Biochemist: The target is aspartyl-tRNA(Asn) or glutamyl-tRNA(Gln) amidotransferase subunit B from unclassified Caudoviricetes, possibly just one domain of it.

Its sequence is: MEPDGPLTGGLPFHSDETMMFACRSPTKEEISNQLDELIADNQDKAKAVFDKPQLIDWFVGQIMKKHGGKPDPNFVRRLADDKLILEV

The starting minibinder is: SMSIYDELKEEYLGDFLALGASDEEIDRFVAGFRRITSKLNMSEEELEHAFHIKFMRFRAKRLPELAAAAAQ

Modelled complex:
């Protein structure tokens, strides 16, 4: 028998969802290192950015997906641009 | 004895100069290209193609600037 009318009060709001919401945002250095790893692991796609700069958005999307949408997508894109697209 | 990057710089040097690029701009372009491609496993043929693409984008940006300056 459960006296758990206040079950919500005895646990965080939602056990799994609360754990997910408690995940910290990545640091800028972590994002940079993850982009470097992603580039190293996806050489053909990274090379294709020279011909198709819009492919940069695939790299940004992978980083955003990895972190549940928490990072600023404009910052991630600027960092990916710096690594793959030299604007002169 | 020259690296592929040195060879590409020499190959495009005349074209850069014709576009009014300074020595600093040319060196920055080549250094940036080297930095980006050093993280990629690229053959010389792939590097030649990629360099050409990057140069054509530089040219496309520079030509209107030269035309605008000449009009004033």
């Amino acid at each position: 028998m459960e006296p758990d009318g206040p079950l919500t009060g005895g646990l965080p709001f939602h056990s799994d969802e609360t754990m997910m919401f408690a995940c910290r945002s990545p640091t800028k250095e972590e994002i940079s290192n993850q982009l470097d790893e992603l580039i190293a692991d996806n050489q053909d796609k990274a090379k294709a950015v020279f011909d198709k700069p819009q492919l940069i958005d695939w790299f940004v999307g992978q980083i955003m997906k990895k972190h549940g949408g928490k990072p600023d997508p404009n910052f991630v894109r600027r960092l990916a641009d710096d690594k793959l697209i030299l604007e002169v | 004895s020259m690296s592929i990057y040195d060879e590409l710089k020499e190959e495009y040097l005349g074209d850069f100069l014709a576009l009014g690029a300074s020595d600093e701009e040319i060196d920055r372009f080549v250094a940036g290209f080297r930095r980006i491609t050093s993280k990629l496993n690229m053959s010389e043929e792939e590097l030649e193609h990629a360099f050409h693409i990057k140069f054509m984008r530089f040219r496309a940006k520079r030509l209107p600037e030269l035309a605008a300056a000449a009009a004033q």

All structures here are computed, so every effect on binding is a prediction rather than a measurement.

Does the binder gain affinity from p.Arg28Lys with p.Arg57Pro?

Structural biologist: No, predicted affinity is about unchanged. Neither residue at binder position 28 makes steady contact. Arg57 hydrogen-bonds to the backbone of target Phe50 and rests against target Pro53, whereas proline only grazes target Val88. Binder Ile36 and Ile53 gain packing against Phe50, perhaps compensating. The starting design remains the current lead.

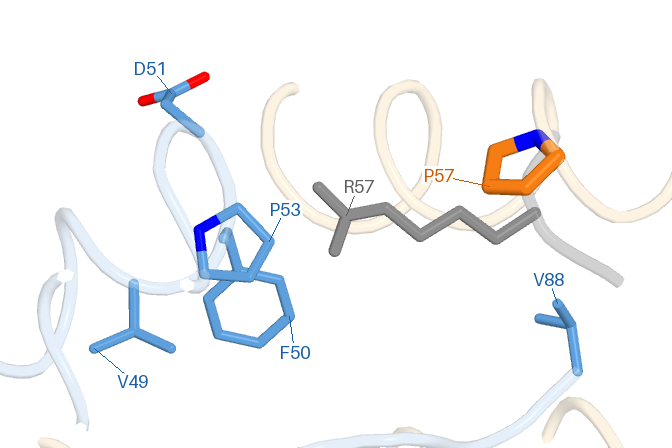
Binder p.Arg57Pro, with the old side chain gray, the new one orange, and target residues including Phe50, Pro53 and Val88 blue. Each close-up shows one of several predicted models, with close polar atoms joined by dashes; the text goes by what most predictions agree on, which may be fewer bonds.

Biochemist: Is the variant with p.Asn41Glu and p.His49Asn a weaker or stronger partner?

Structural biologist: Weaker, the prediction suggests. Binder loop residue 41 keeps its backbone hydrogen bonds to target Gln43 and Lys47, but Asn49 loses histidine's hydrogen bond to target Asp51, and binder Lys54 loses one to the backbone of target Leu86. Those losses may outweigh the gains, which include extra packing against target Gln43 and Phe50.

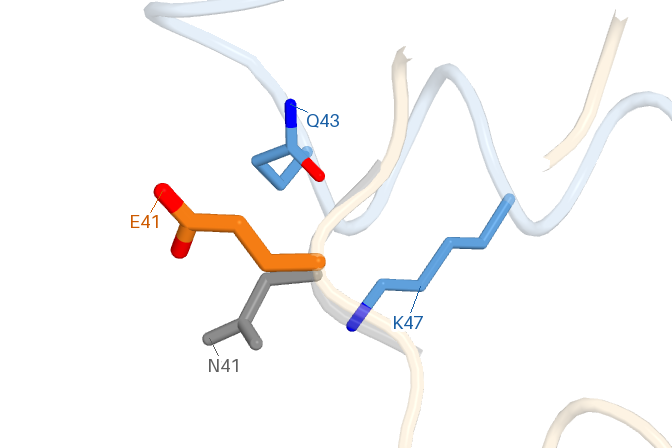
Binder p.Asn41Glu beside target Gln43 and Lys47.

Biochemist: Is the p.Ala71Leu variant a poorer binder than the current lead?

Structural biologist: No, it is modelled as roughly equivalent and is not kept. Position 71, at the end of the binder's third helix, has no steady target contact with either side chain.

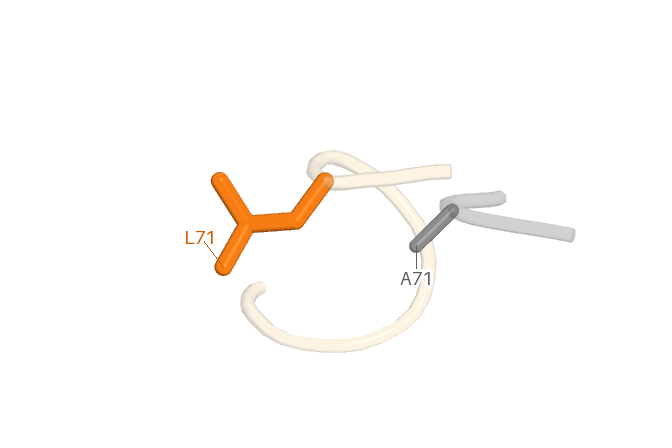
Binder p.Ala71Leu, with no target residue near enough to draw.

Biochemist: Do p.Glu44Arg and p.Arg57Met together weaken binding?

Structural biologist: No, they greatly strengthen predicted binding, and both enter the current lead. In the binder's third helix, position 44 makes no steady contact before or after, while Met57 trades arginine's contacts with target Phe50 and Pro53 for a light touch on Val88. Binder Phe33 gains packing against target Leu86, and binder Ile53 against target Phe50. A better hydrophobic fit may contribute, but neither substitution can take the credit alone.

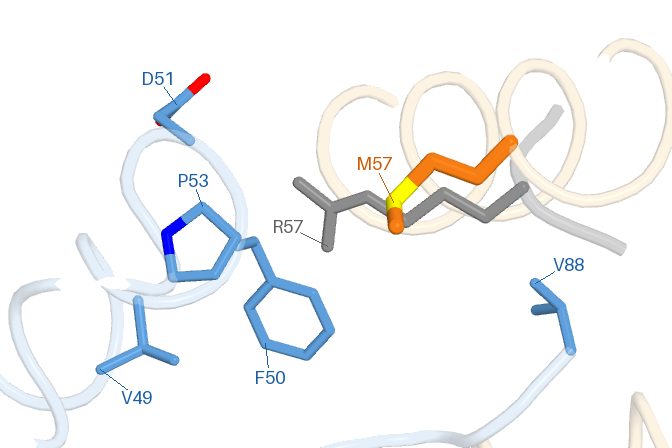
Binder p.Arg57Met with target Phe50, Asp51, Pro53 and Val88.

Biochemist: What happens to binding with p.Ile53Pro and p.Met57Arg?

Structural biologist: It is expected to fall sharply. Binder Ile53 lies against target Phe50 and Asp51, while proline holds neither, and binder His49 loses its bond to Asp51. Packing appears elsewhere, including the restored Arg57 against target Val88. Proline lacks a backbone amide hydrogen and may distort the third helix, though its effect is not isolated.

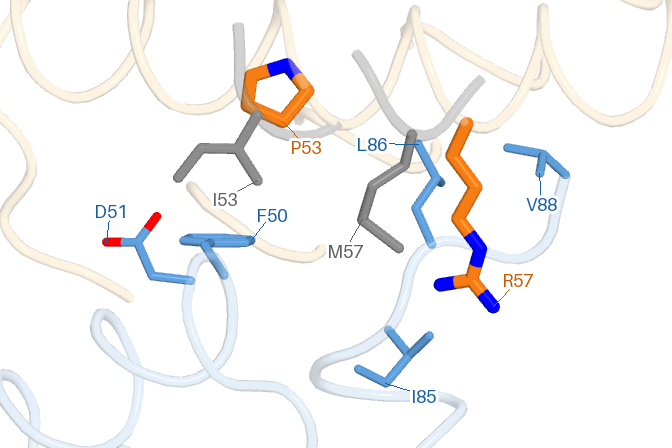
Binder p.Ile53Pro and p.Met57Arg with target Phe50, Asp51 and Val88.

Biochemist: Is p.Thr37Trp bad news for binding?

Structural biologist: Yes, predicted binding suffers badly. Thr37, in the binder's second helix, sits against target Phe50. With tryptophan, no reliable bound arrangement emerges, possibly because the indole is too large for that space.

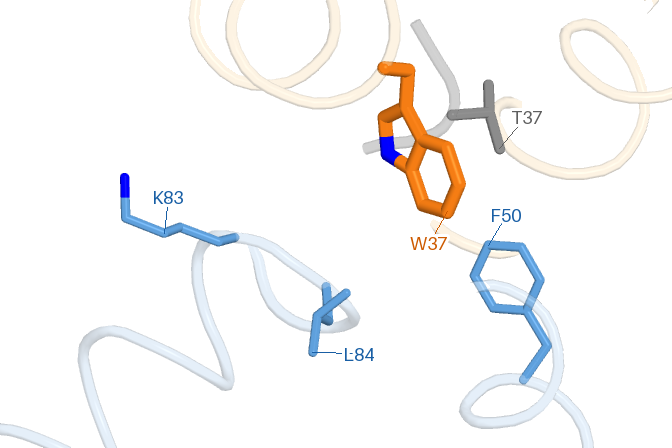
Binder p.Thr37Trp with target Phe50, Lys83 and Leu84.

Biochemist: Is p.Leu40Tyr a gain-of-affinity substitution?

Structural biologist: No, it greatly reduces computed affinity. Leu40, in the loop between the binder's second and third helices, lightly brushes target Ile39, Gln43, Ala46 and Phe50. The tyrosine variant cannot be placed with confidence, so light contact may not mean room for a ring.

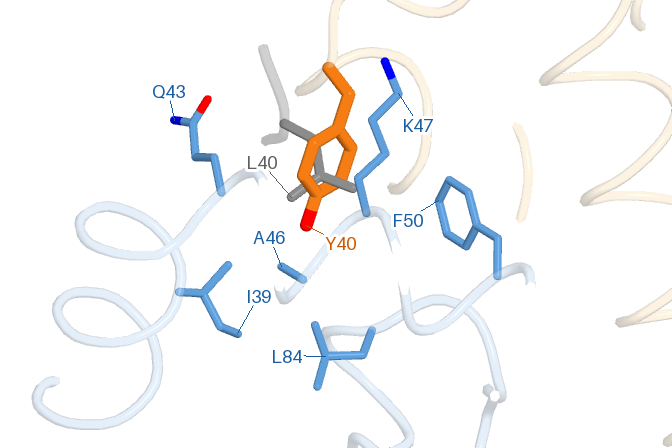
Binder p.Leu40Tyr among target Ile39, Gln43, Ala46 and Phe50.

Biochemist: Do p.Leu40Gln and p.Ala50Phe make a weaker or stronger partner?

Structural biologist: Much weaker, by prediction, with no dependable binding geometry. Glutamine puts a polar amide where binder Leu40 meets a largely nonpolar patch, and phenylalanine adds bulk where binder Ala50 nestles against target Phe50. Either could be responsible.

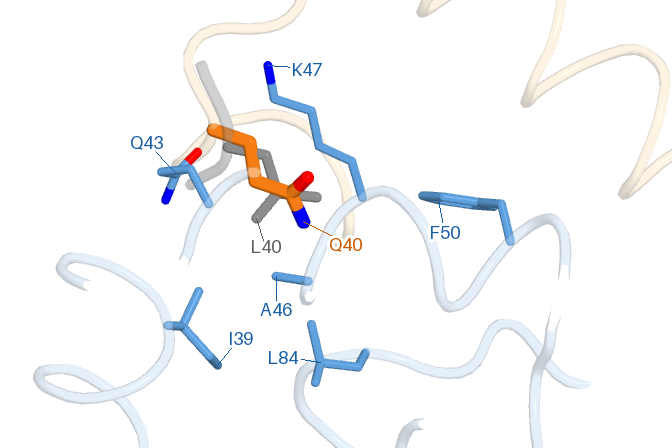
Binder p.Leu40Gln, overlaid on the earlier design's pose, with target Ile39, Gln43, Ala46 and Phe50.

Biochemist: Is the p.Gly32Tyr variant a poorer binder than the current lead?

Structural biologist: Yes, far poorer in the modelling. Gly32, in the binder's second helix, scarcely reaches target Leu86. Tyrosine packs against both Leu86 and neighbouring Glu87, but binder Phe33 loses its own contact with Leu86. The new ring may displace more useful packing.

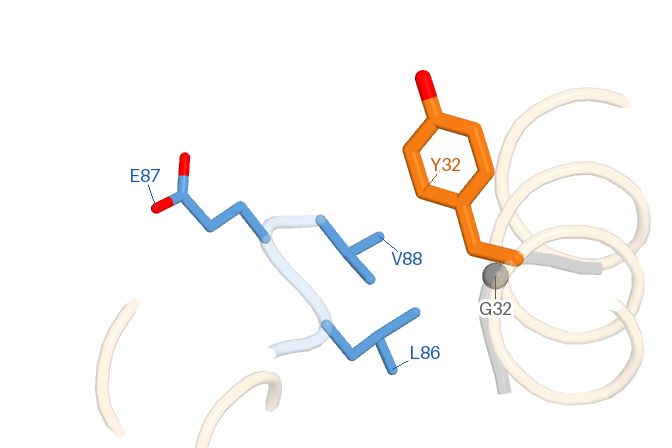
Binder p.Gly32Tyr beside target Leu86, Glu87 and Val88.

Biochemist: Does combining p.Thr37Ile with p.Glu46Asp weaken binding?

Structural biologist: Yes, predicted binding drops steeply, and the complex becomes uncertain. In the current lead, Thr37 contacts target Phe50 and Glu46 forms a salt bridge with target Lys47. Isoleucine may crowd the first site, or the shorter aspartate may fall short at the second despite keeping the charge.

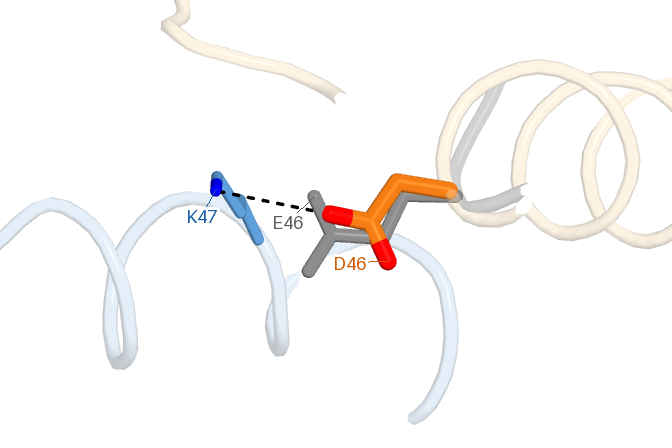
Binder p.Glu46Asp beside target Lys47.

Biochemist: What happens to binding in the p.Leu40Met variant?

Structural biologist: It is predicted to go down a long way. Where leucine makes only glancing contacts, methionine packs against target Ala46, Lys47, Phe50 and Leu84. The contacts do not explain the loss, and touching more of the target is no guarantee of improvement.

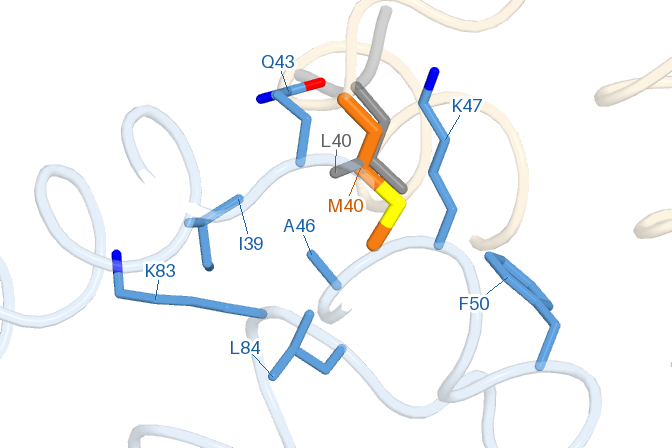
Binder p.Leu40Met among target Ala46, Lys47, Phe50 and Leu84.

Biochemist: Does p.Leu40Phe spell trouble for binding?

Structural biologist: Yes, computed binding suffers heavily. Leucine's light contacts give way to a complex with no trustworthy arrangement. Phenylalanine and methionine are both hydrophobic, which suggests that this binder position depends on leucine's size and branched shape as well.

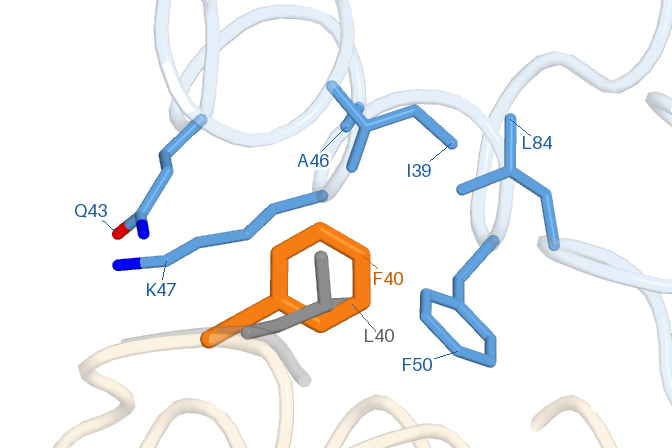
Binder p.Leu40Phe among target Ile39, Ala46, Phe50 and Leu84.

Biochemist: Is there an affinity gain from p.Phe33Tyr with p.Ile36Ala?

Structural biologist: No, expected affinity is much lower, and the binder's placement is unresolved. In its second helix, Phe33 normally contacts target Phe50 and Leu86, while Ile36 lies along target Lys83 through Leu86. Adding a hydroxyl to a nonpolar contact could be costly, as could trimming away isoleucine's packing surface.

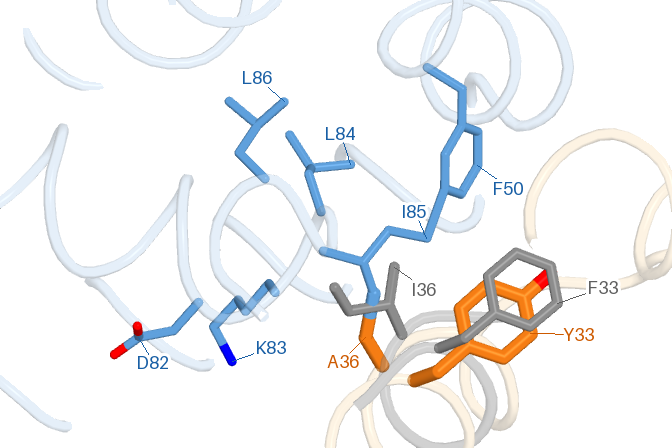
Binder p.Phe33Tyr and p.Ile36Ala with target Phe50 and Asp82 through Leu86.

Biochemist: Is the p.Phe33Val variant a weaker or stronger partner?

Structural biologist: Weaker, it appears from the prediction. Valine only skims target Leu86 and gives up the ring's contact with target Phe50. Binder Ile36 picks up packing against Phe50, but binder Ile53 loses it. Valine is probably too short to bridge the two target residues.

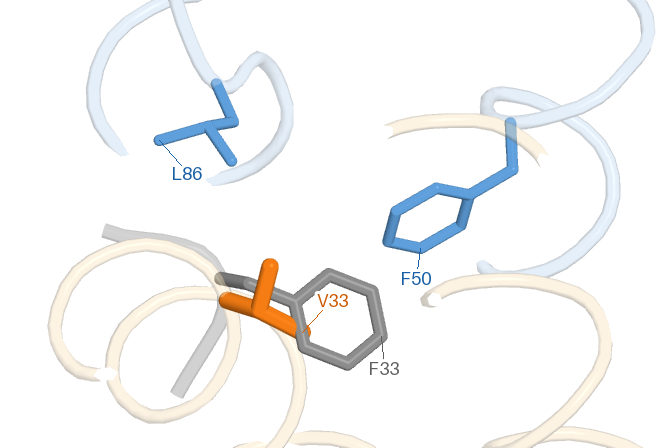
Binder p.Phe33Val with target Phe50 and Leu86.

Biochemist: Do p.Leu40Trp and p.Lys54His give a poorer binder than the current lead?

Structural biologist: Yes, a far poorer one is predicted, without a credible docked structure. Histidine might disturb the packing of binder Lys54 against target Phe50 and Leu86. Tryptophan in place of Leu40 is also suspect, given the other aromatics there, but the effects cannot be separated.

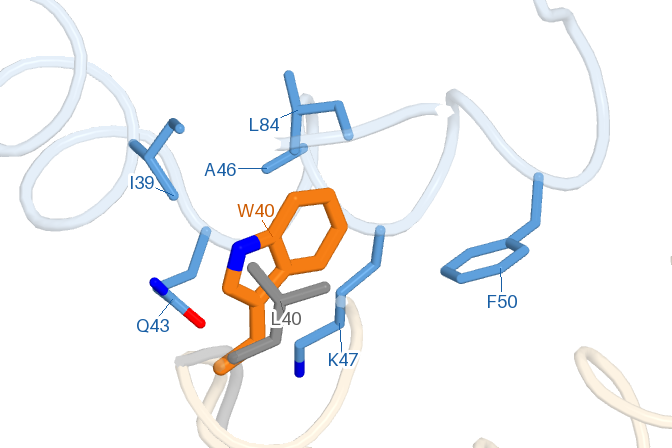
Binder p.Leu40Trp, overlaid on the earlier design's pose, with target Ile39, Gln43, Ala46 and Phe50.

Biochemist: Does p.Lys54Leu weaken binding?

Structural biologist: No, it strengthens modelled binding and joins the current lead. Like lysine, leucine reaches from the third helix to target Phe50 and Leu86, but it brings no charge to those nonpolar side chains, which plausibly suits them better. Binder Ile36 and Leu40 gain packing against Phe50, and binder Lys61 against target Val88, although binder Phe33 loses its packing against Phe50 and Leu86.

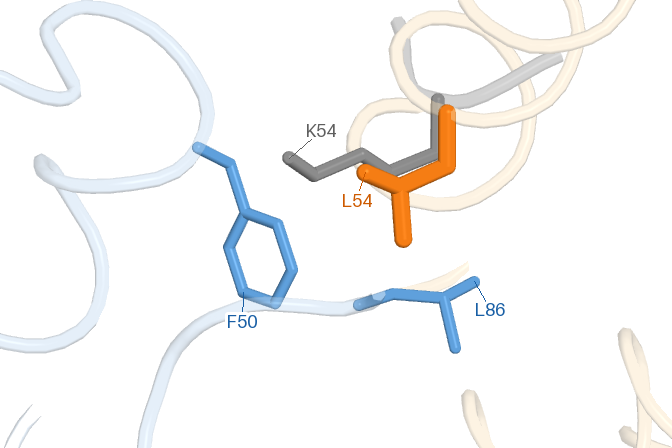
Binder p.Lys54Leu with target Phe50 and Leu86.

Biochemist: What happens to binding with p.Leu40Trp and p.Lys61Tyr?

Structural biologist: It is computed to fall greatly, leaving the bound orientation in doubt. In the current lead, Leu40 rests against target Phe50, while Lys61 packs against target Val88 and hydrogen-bonds to its backbone. Tryptophan may again be too bulky, though replacing the lysine could also matter.

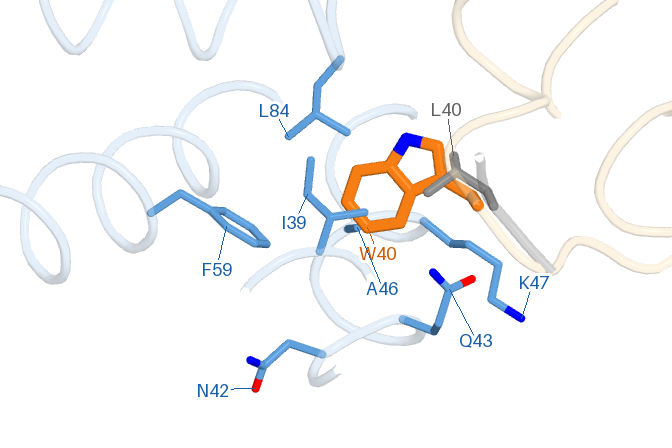
Binder p.Leu40Trp, overlaid on the earlier design's pose, with target Ile39, Gln43, Ala46 and Phe59.

Biochemist: Is p.Asp23Pro bad news for binding?

Structural biologist: No, the prediction is about neutral, and the current lead stays. Neither residue contacts the target steadily. Position 23 is early in the binder's second helix, and helices often tolerate proline near their start.

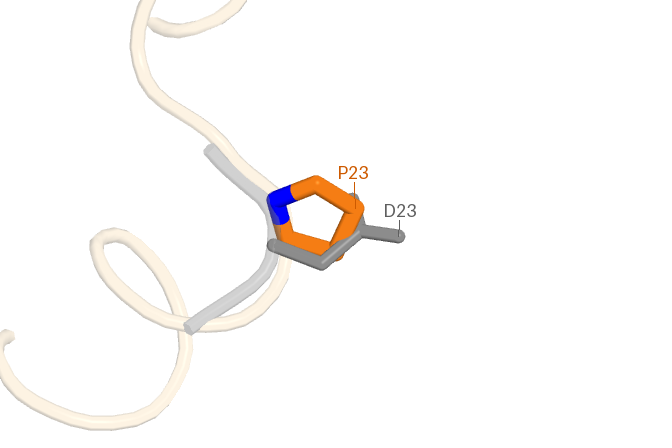
Binder p.Asp23Pro, with no target residue near enough to draw.

Biochemist: Do p.Arg35Lys and p.Leu54Glu raise affinity?

Structural biologist: No, they sharply reduce predicted affinity, and no convincing complex emerges. Binder Arg35 hydrogen-bonds to the backbone of target Asp82, which lysine may not reproduce. Glutamate at binder position 54 would bring a charge back beside target Phe50 and Leu86, with less nonpolar chain than lysine offers. Either change could hurt.

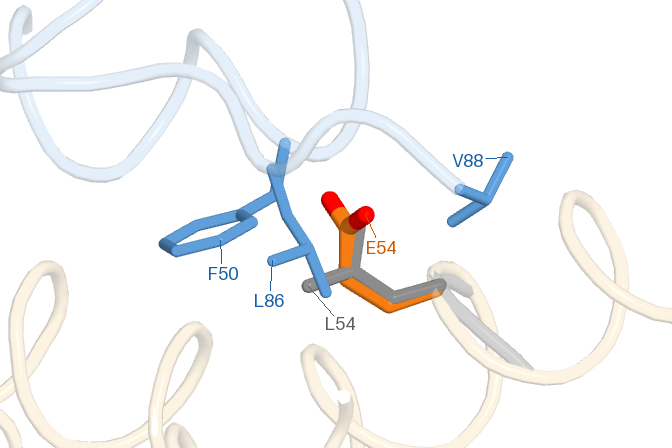
Binder p.Leu54Glu, overlaid on the earlier design's pose, with target Phe50, Leu86 and Val88.

Biochemist: Which design comes out best overall?

Structural biologist: The one carrying p.Glu44Arg, p.Lys54Leu and p.Arg57Met. It is predicted to bind far better than the start, with a confidently modelled interface.

Its sequence is: SMSIYDELKEEYLGDFLALGASDEEIDRFVAGFRRITSKLNMSREELEHAFHILFMMFRAKRLPELAAAAAQ

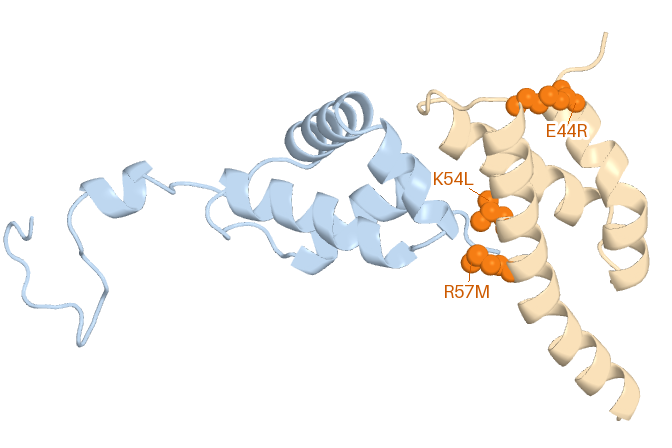
The whole final complex, with the target pale blue, the binder pale orange and side chains that differ from the start as orange spheres.

Biochemist: So what does this target want from a binder?

Structural biologist: The predictions favor a closely fitted nonpolar surface around target Phe50 and Leu86, extending to Val88. Binder Ile36, Leu40, Met42, Ala50, Ile53 and Leu54 surround Phe50. Binder Phe29, Ile36 and Leu54 cover Leu86, and binder Phe29, Phe58 and Lys61 meet Val88. The clearest single preferences are leucine over lysine at binder position 54, and leucine over methionine, phenylalanine or tyrosine at 40. Binder Arg44 and Met57 are supported only as a pair.

Polar contacts border that patch. Binder Lys39 and Glu46 form salt bridges with target Asp36 and Lys47, respectively. Binder Arg35 hydrogen-bonds to the backbone of target Asp82, binder His49 to target Asp51, and the binder's loop backbone to target Gln43 and Lys47.

In the binder, the predictions argue against large aromatics at positions 32, 37 and 40, and against shrinking Phe33 to valine. Less directly, since the evidence comes from paired substitutions, they favor keeping Ile36, Glu46, His49 and a small residue at 50, and avoiding proline at 53 and glutamate at 54.